# Side-chain swaps at an antibody interface with thioredoxin

The target was a eukaryotic thioredoxin: MSVIHIKSAAEFDTYLSKGKCAVDFTAVWCGPCQFIGPKFDALSKKYTTIQFLKVDVDEVAEIAERLAISAMPTFCFFDNGQQSVSQLVGANEKELDRKLTELESS

The starting antibody Fv had a heavy chain (HC) and a light chain (LC), each numbered sequentially: VH: QVQLVQSGAEVRKPGASTKVSCKASGYTFTNDVAHWVRQAPGQGLEWMGIIFPGDGSATYAQKLQGRVTMTRDTSTSTVYMELSSLRSEDTAVYYCAREDGGRRKPKQQRLYWGQGTLVTVSS VL: QSVLTQPSSVSGTPGQRVTISCSGSSSNLGGIYVNWYQQLPGTAPKLLIYGDNKRYSGVPDRFSGSKSGTSASLAISGLQSEDEADYYCAALDVSTAELVFGGGTKLTVL

Predicted structure:
């Protein structure tokens, strides 16, 4: 399943309505995001029941503002629009994998 | 104004260890990361690894795996790089570079460098 | 060979435009942003360009970056004597999970 690069808030809300989503909030200027981004992409192949989304906080600032995203990277986890798993702030691959397992089994 | 202050120059013998510190002042990092980069005399830059001071996790350059350890003290905003089993080719200026992924305007002024620490390894 | 290849030196005269190349592979420049650093003699490096082509705060607009495929370029227009420095490209290499620097390019202003 490919990682979807979100271009609008409407597109984001459409994906969130369709089951389990994992969201990577990222920015071009964010060095730690460069380190974790490829790991996020690889994990999308492990968790095939989860839709993986990337949101650039400068391109779609409305989403980041709405969710109060103030640090990069931040990962959010949704089940039909509800955050059933707490967000992850920071580039921690082991914790990212653990939270994805939690989301998949929720 | 943000400053990164590194510990002073060191002279070590082959086989010893060195531990270089890098203390941040001037603001509080909310999602702090720190890189360590070294530069041997007359040579280019070599990345040594990255530490995430928030949870202490670190990733090291493969060439240095097993000899390098990066740690932090969050109460003093200080990160450390320790290199063991020193060889003469480890003679270099060691730089820390720190960035904050989490503040307003981090996209314009986010990467700060320490002044560098010369570590000389000589027999 | 460095993972990222740069010419060892370039030169120009004041007012000229010069370019510094950085050649990589699909595991780095082909999918990961490039950054460019300037290092003046006796000083720490400083960030010039991030995200392939974005200027860092305070960097004059005569510095520009570009990337196409596995190649990146730093251009300096209106060359000035204070631009004499070493320049490094850098990117994450996803095959090794390491940040890699190019070998560096010494720019001489004649």

All structures and binding outcomes were predicted from models of the interface, not measured.

## The CDR3 loops and the target's Gly31–Lys39 helix

The first candidate carried LC A97D in CDR-L3, where alanine had only grazed target Phe35. It scored far above the starting design and became the reference, the running best on which further swaps were made. LC Asp97 formed a salt bridge with target Lys39. The gain probably came from pairing a carboxylate with a positive charge that alanine could not engage.

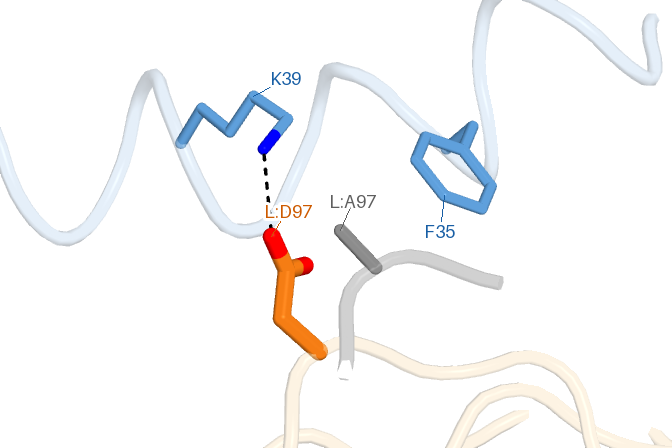
LC A97D is shown beside target Phe35 and Lys39, with the old side chain in gray, the new one in orange and target residues in blue. In every panel, a dashed line is a polar contact in that particular model; a bond that most other predictions lack is treated as absent in the text.

HC E99H, G101E and R104K were then combined in CDR-H3. HC Glu99 had hydrogen-bonded to the backbone of target Gly31 and lain against Gly31 and Pro32, while HC Gly101 had brushed target Cys30, Pro32 and Met72. HC Arg104 had contacted target Ile69 and shared a backbone hydrogen bond with Ser70. The candidate scored far below the reference. Its binding position could not be modelled reliably, so the loss could not be traced to any one swap or contact.

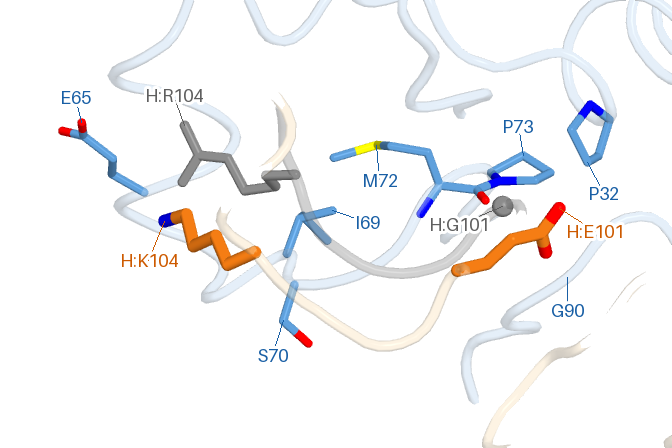
HC G101E and R104K are shown with target residues including Pro32, Ile69, Ser70 and Met72.

HC I50E replaced a CDR-H2 isoleucine that rested against target Phe35. The swap was computed to be strongly unfavorable, and no dependable model of the complex emerged. A carboxylate beside a phenyl ring would have to shed water without gaining a charged partner, which plausibly explained the result.

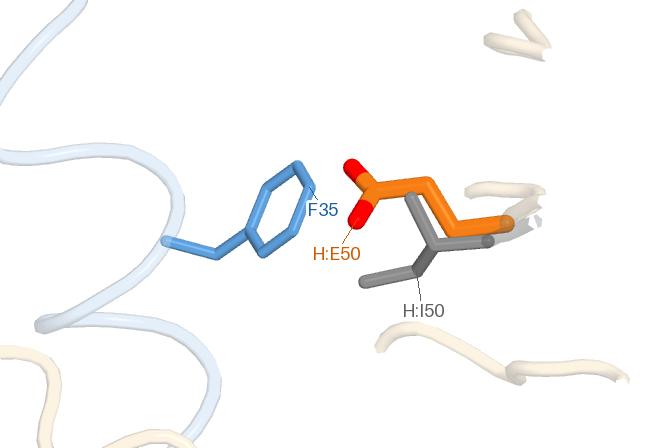
HC I50E is shown beside target Phe35, with the variant overlaid on the reference pose.

HC E99D shortened the CDR-H3 glutamate that contacted target Gly31 and Pro32 and hydrogen-bonded to the Gly31 backbone. This candidate scored far below the reference. HC Asp99 still met Pro32, but the hydrogen bond was gone. Because the charge was unchanged, reach was the likely issue: aspartate is one methylene shorter, and a backbone partner has little freedom to move toward it.

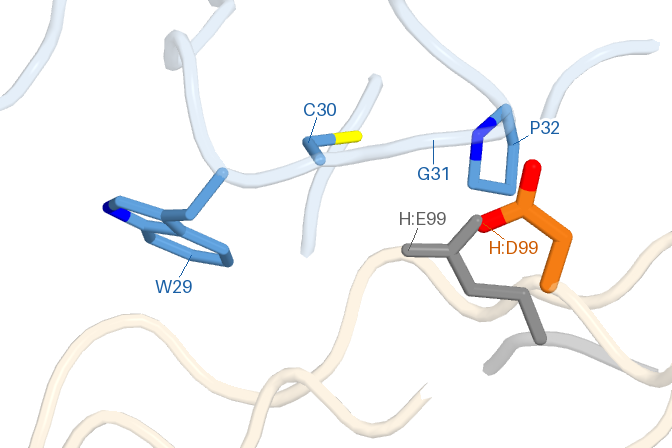
HC E99D is shown with target Trp29, Cys30, Gly31 and Pro32.

In CDR-H1, HC H35I replaced a histidine in marginal contact with target Phe35. The candidate scored above the reference and took its place. HC Ile35 had no consistent target contact, but its surroundings shifted. HC Asn31 reached target Val89, and HC Arg103 gained contact with target Ala64 and a backbone hydrogen bond with Ser70. HC Glu99 and Pro106 lost their packing against target Pro32 and Trp29, respectively, and HC Gly102 lost a backbone hydrogen bond with target Met72. The benefit appeared indirect, perhaps through a reseating of CDR-H3.

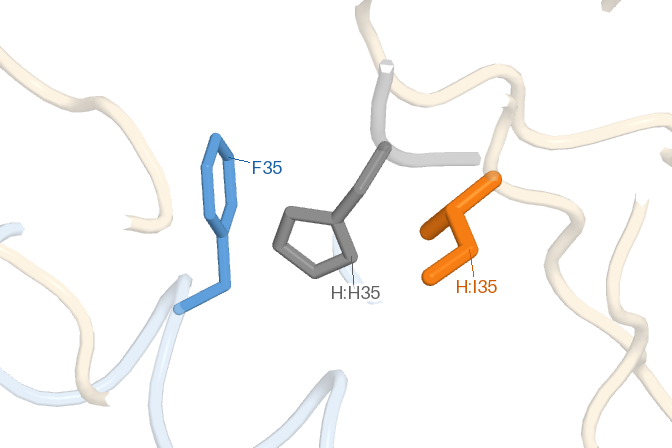
HC H35I is shown with target Phe35.

## CDR-H2 and the LC loops

HC F52E put an acid in place of a CDR-H2 phenylalanine that lay against target Pro32 and Ala91. The result scored below the reference. HC Glu52 kept only the Ala91 contact, while HC Arg103 traded target Ala64 for Met72. Proline and alanine offer nonpolar surfaces, which probably suited an aromatic ring better than a charged group.

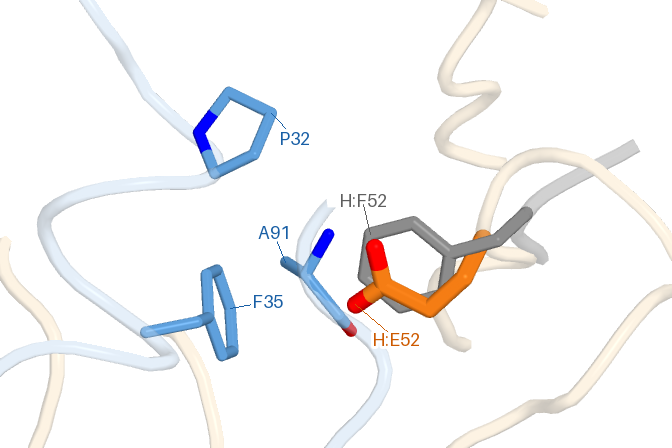
HC F52E is shown with target Pro32, Phe35 and Ala91.

LC I32V trimmed one carbon from a CDR-L1 isoleucine that just reached target Pro38. It was computed to be unfavorable. LC Val32 made no lasting contact with the target. Even that light touch may have been useful, although an effect on the shape of the loop could not be excluded.

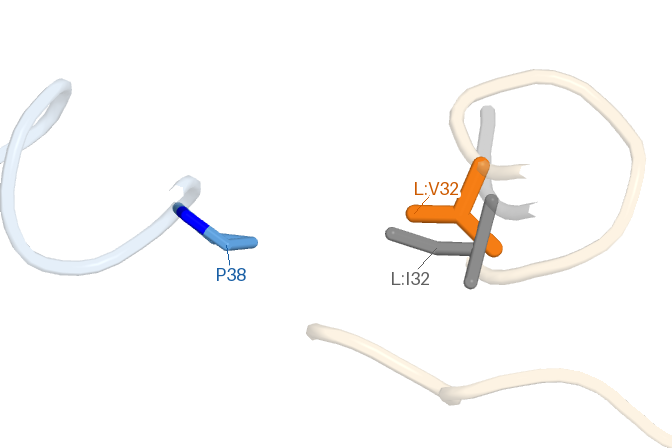
LC I32V is shown with target Pro38.

LC D97E lengthened the CDR-L3 aspartate that was paired with target Lys39. The candidate scored below the reference, even though LC Glu97 kept the salt bridge. HC Asn31 lost a hydrogen bond to the target Met72 backbone, and HC Arg103 shifted from target Ala64 to Met72. HC Asp55 and Glu99 gained packing against target Asn92 and Pro32, respectively. The longer, more flexible acid may have held the same charge pair in a less suitable geometry.

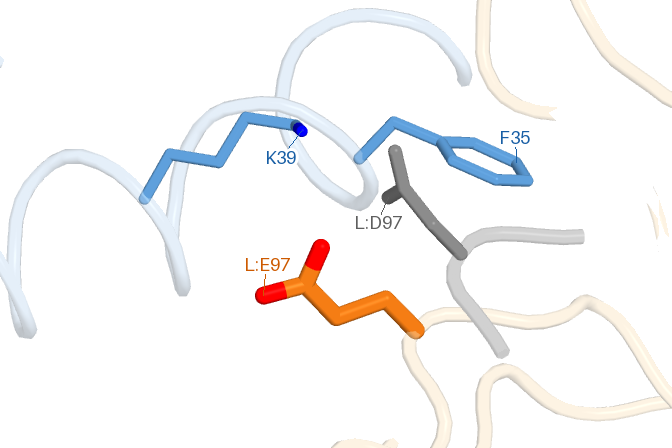
LC D97E is shown with target Phe35 and Lys39.

LC Y33W enlarged a CDR-L1 aromatic residue that sat against target Val28 and Gln34. This swap was computed to be unfavorable. LC Trp33 retained both contacts and added target Ala27, and HC Arg103 picked up target Met72. These contacts did not explain the decline, since the candidate touched more of the target yet fared worse.

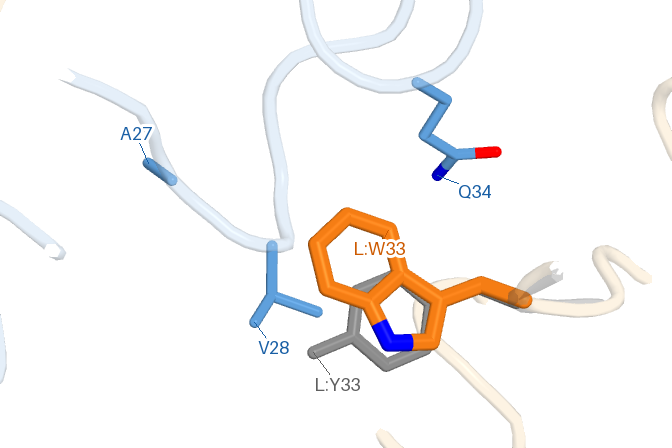
LC Y33W is shown with target Ala27, Val28 and Gln34.

## The HC and the target loops around Met72 and Asn92

HC G101L and Q109K were introduced together in CDR-H3. The glycine had shared a backbone hydrogen bond with target Met72, and the glutamine had lacked a regular target partner. Scoring above the reference, this candidate replaced it. HC Leu101 preserved the hydrogen bond and added contact with target Pro32, whereas HC Lys109 made no stable contact in this model. HC Asn31 lost its interactions with target Met72 and Val89. Leucine covering the proline ring was a plausible source of the gain, but neither swap was tested alone.

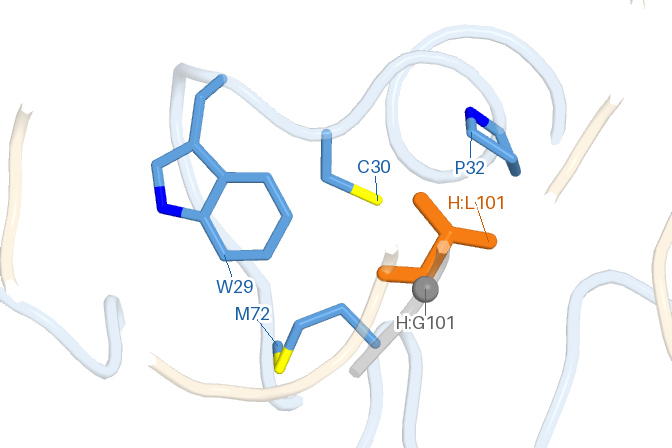
HC G101L is shown with target Trp29, Cys30, Pro32 and Met72.

HC D55Y replaced the CDR-H2 aspartate that hydrogen-bonded to target Asn92. The candidate scored about level with the reference, which was retained. HC Tyr55 lay against target Gly90 instead, and HC Phe52 lost contact with target Phe35. The new packing may have roughly offset the interactions given up.

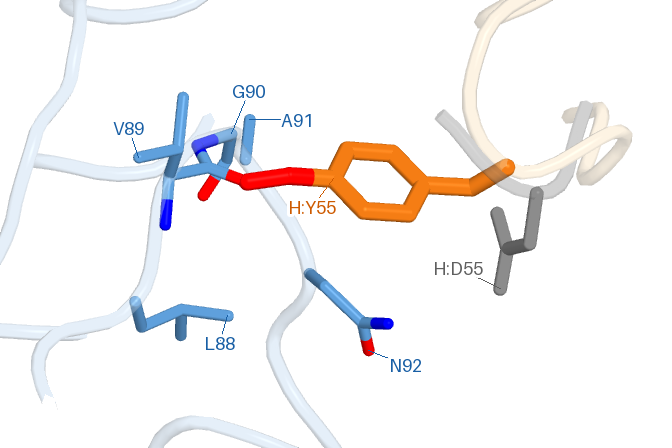
HC D55Y is shown with the target segment from Leu88 to Asn92.

Another CDR-H3 candidate combined HC G102K, P106D and Q108T. The glycine had skimmed target Trp29, Ser70 and Ala71, while the proline and glutamine had no persistent contacts. The set was computed to be favorable and was carried forward. HC Lys102 made the same faint contacts, HC Asp106 and Thr108 found no steady partners, and HC Arg103 lost a salt bridge with target Glu65. The contacts offered no explanation for the gain, which may have reflected a change in the loop's preferred shape.

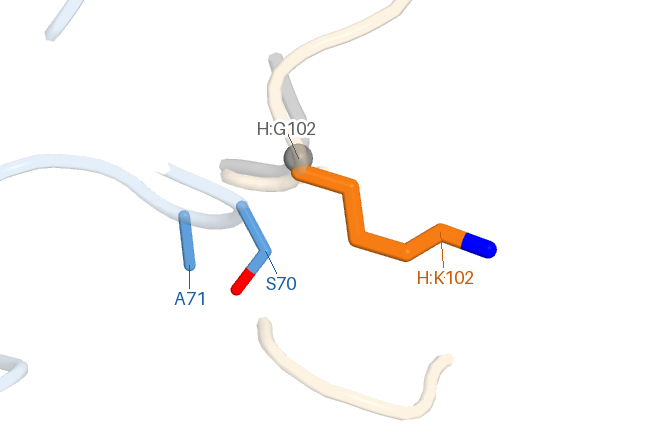
HC G102K is shown with target Ser70 and Ala71.

## CDR-H3 and its neighboring loops

HC V33A, HC K107G and LC Y56P altered CDR-H1, CDR-H3 and CDR-L2 at once. Of the old residues, only the valine had a consistent contact in the reference, with target Pro32. The candidate scored above the reference and succeeded it. HC Ala33 still met Pro32, HC Gly107 lightly touched target Trp29 and Asp58, and LC Pro56 had no regular partner. HC Asn31 gained target Ala71, and HC Arg103 gained target Ile69 and Met72, while HC Arg110 and LC Tyr50 lost target Trp29 and Val28, respectively. Smaller side chains may have let the HC settle against the target's Ile69–Met72 loop, though no single swap could be credited.

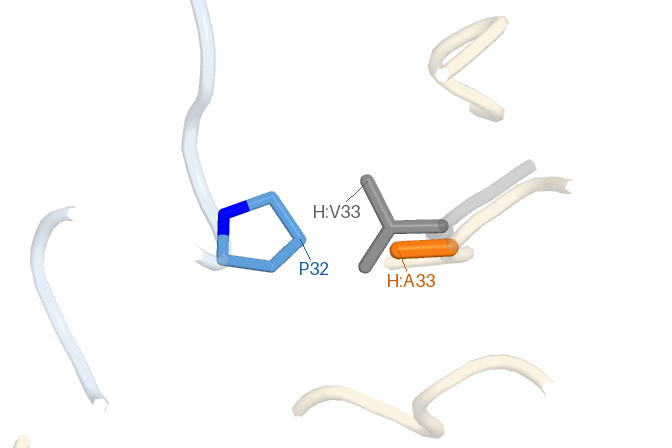
HC V33A is shown with target Pro32.

HC N31Q, A33L and R103P were tested next. In CDR-H1, HC Asn31 had contacted target Ala71 and HC Ala33 target Pro32. In CDR-H3, HC Arg103 had lain across target Val57, Ala64, Ile69, Ser70 and Met72, hydrogen-bonding to the backbones of Ile69 and Ser70. The combination scored below the reference. HC Gln31 kept Ala71 and HC Leu33 added target Gly31, but HC Trp47 lost target Phe35. HC Pro103 touched only the target's Ile69–Met72 stretch and made neither hydrogen bond. Proline lacks both a backbone NH and arginine's reach, making it a likely but unproven cause.

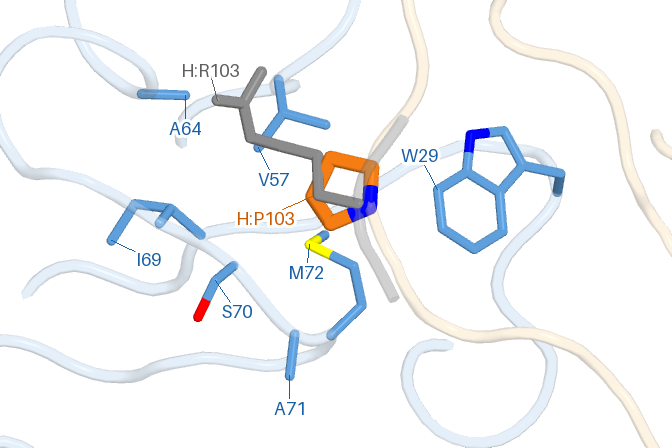
HC R103P is shown with target residues including Val57, Ala64, Ile69, Ser70 and Met72.

A further candidate carried HC A33P, HC G107A and LC L92I. The alanine had rested on target Pro32, the glycine had grazed target Trp29 and Asp58, and the CDR-L3 leucine had contacted target Gln34 and Phe35. Together the swaps were computed to be highly unfavorable. The new residues kept those partners except Asp58, and HC Leu101 and LC Tyr50 gained packing with target Met72 and Val28. However, HC Asn31 and Trp47 parted from target Ala71 and Phe35, and HC Asp55 lost its hydrogen bond to target Asn92. Each swap restricted backbone freedom, so together they may have distorted the fit.

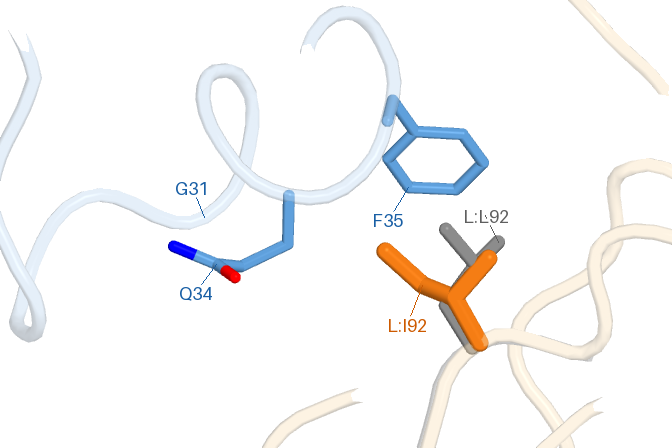
LC L92I is shown with target Gly31, Gln34 and Phe35.

HC K102V, G107P and T108Q changed CDR-H3 residues with only glancing contacts. All had brushed target Trp29, with the lysine also near Ser70 and Ala71 and the glycine near Asp58. The candidate was computed to be about neutral and was not adopted. HC Val102 and Gln108 kept the same light contacts, HC Pro107 settled against Asp58, and HC Arg103 lost target Met72. Either these positions were tolerant or opposing effects cancelled.

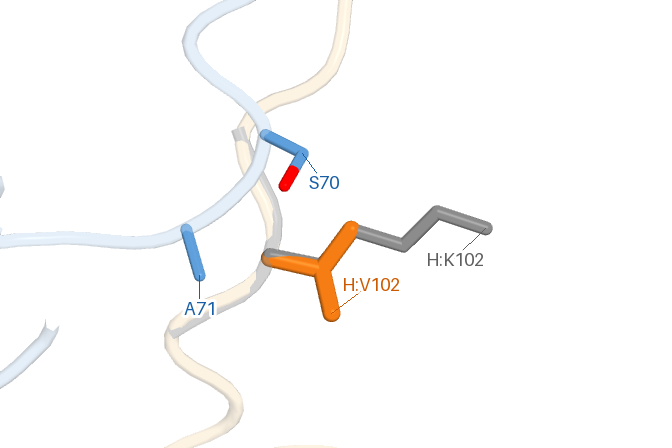
HC K102V is shown with target Ser70 and Ala71.

## The interface as a whole

The best design carried HC V33A, H35I, G101L, G102K, P106D, K107G, Q108T and Q109K, with LC Y56P and A97D. It scored far above the starting design, and its interface was predicted with confidence.

Its sequence was: VH: QVQLVQSGAEVRKPGASTKVSCKASGYTFTNDAAIWVRQAPGQGLEWMGIIFPGDGSATYAQKLQGRVTMTRDTSTSTVYMELSSLRSEDTAVYYCAREDLKRRKDGTKRLYWGQGTLVTVSS VL: QSVLTQPSSVSGTPGQRVTISCSGSSSNLGGIYVNWYQQLPGTAPKLLIYGDNKRPSGVPDRFSGSKSGTSASLAISGLQSEDEADYYCAALDVSTDELVFGGGTKLTVL

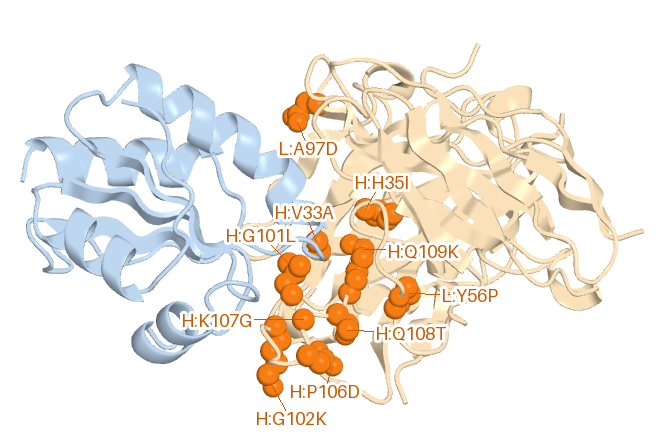
The final complex is shown with the target in pale blue, the binder in pale orange and side chains that differ from the start as orange spheres.

The predictions favored nonpolar cover over target Pro32 and Phe35. HC Ala33, Phe52 and Leu101 met the proline, while HC Trp47, Ile50 and Phe52 and LC Leu92 surrounded the phenylalanine. Alongside, LC Tyr33 contacted target Val28 and Gln34, and LC Val94 met target Pro38. Target Trp29 was covered by LC Tyr50 and HC Lys109, the latter also hydrogen-bonding to its backbone in the final model.

They also favored polar side chains of particular lengths: aspartate at LC 97 for target Lys39, but glutamate at HC 99 for the target Gly31 backbone. Along the target's Ile69–Met72 loop, the preferred design used backbone hydrogen bonds from HC 101 and 103 and a long arginine at HC 103. Isoleucine was preferred to histidine at HC 35 and to valine at LC 32, despite little direct contact. HC 55, 102, 107 and 108 appeared to allow some variation.

The predictions argued against acids at HC 50 and 52, changes in acid length at HC 99 or LC 97, and tryptophan at LC 33. Proline at HC 33 or 103 also warranted caution, although each was tested only alongside other swaps.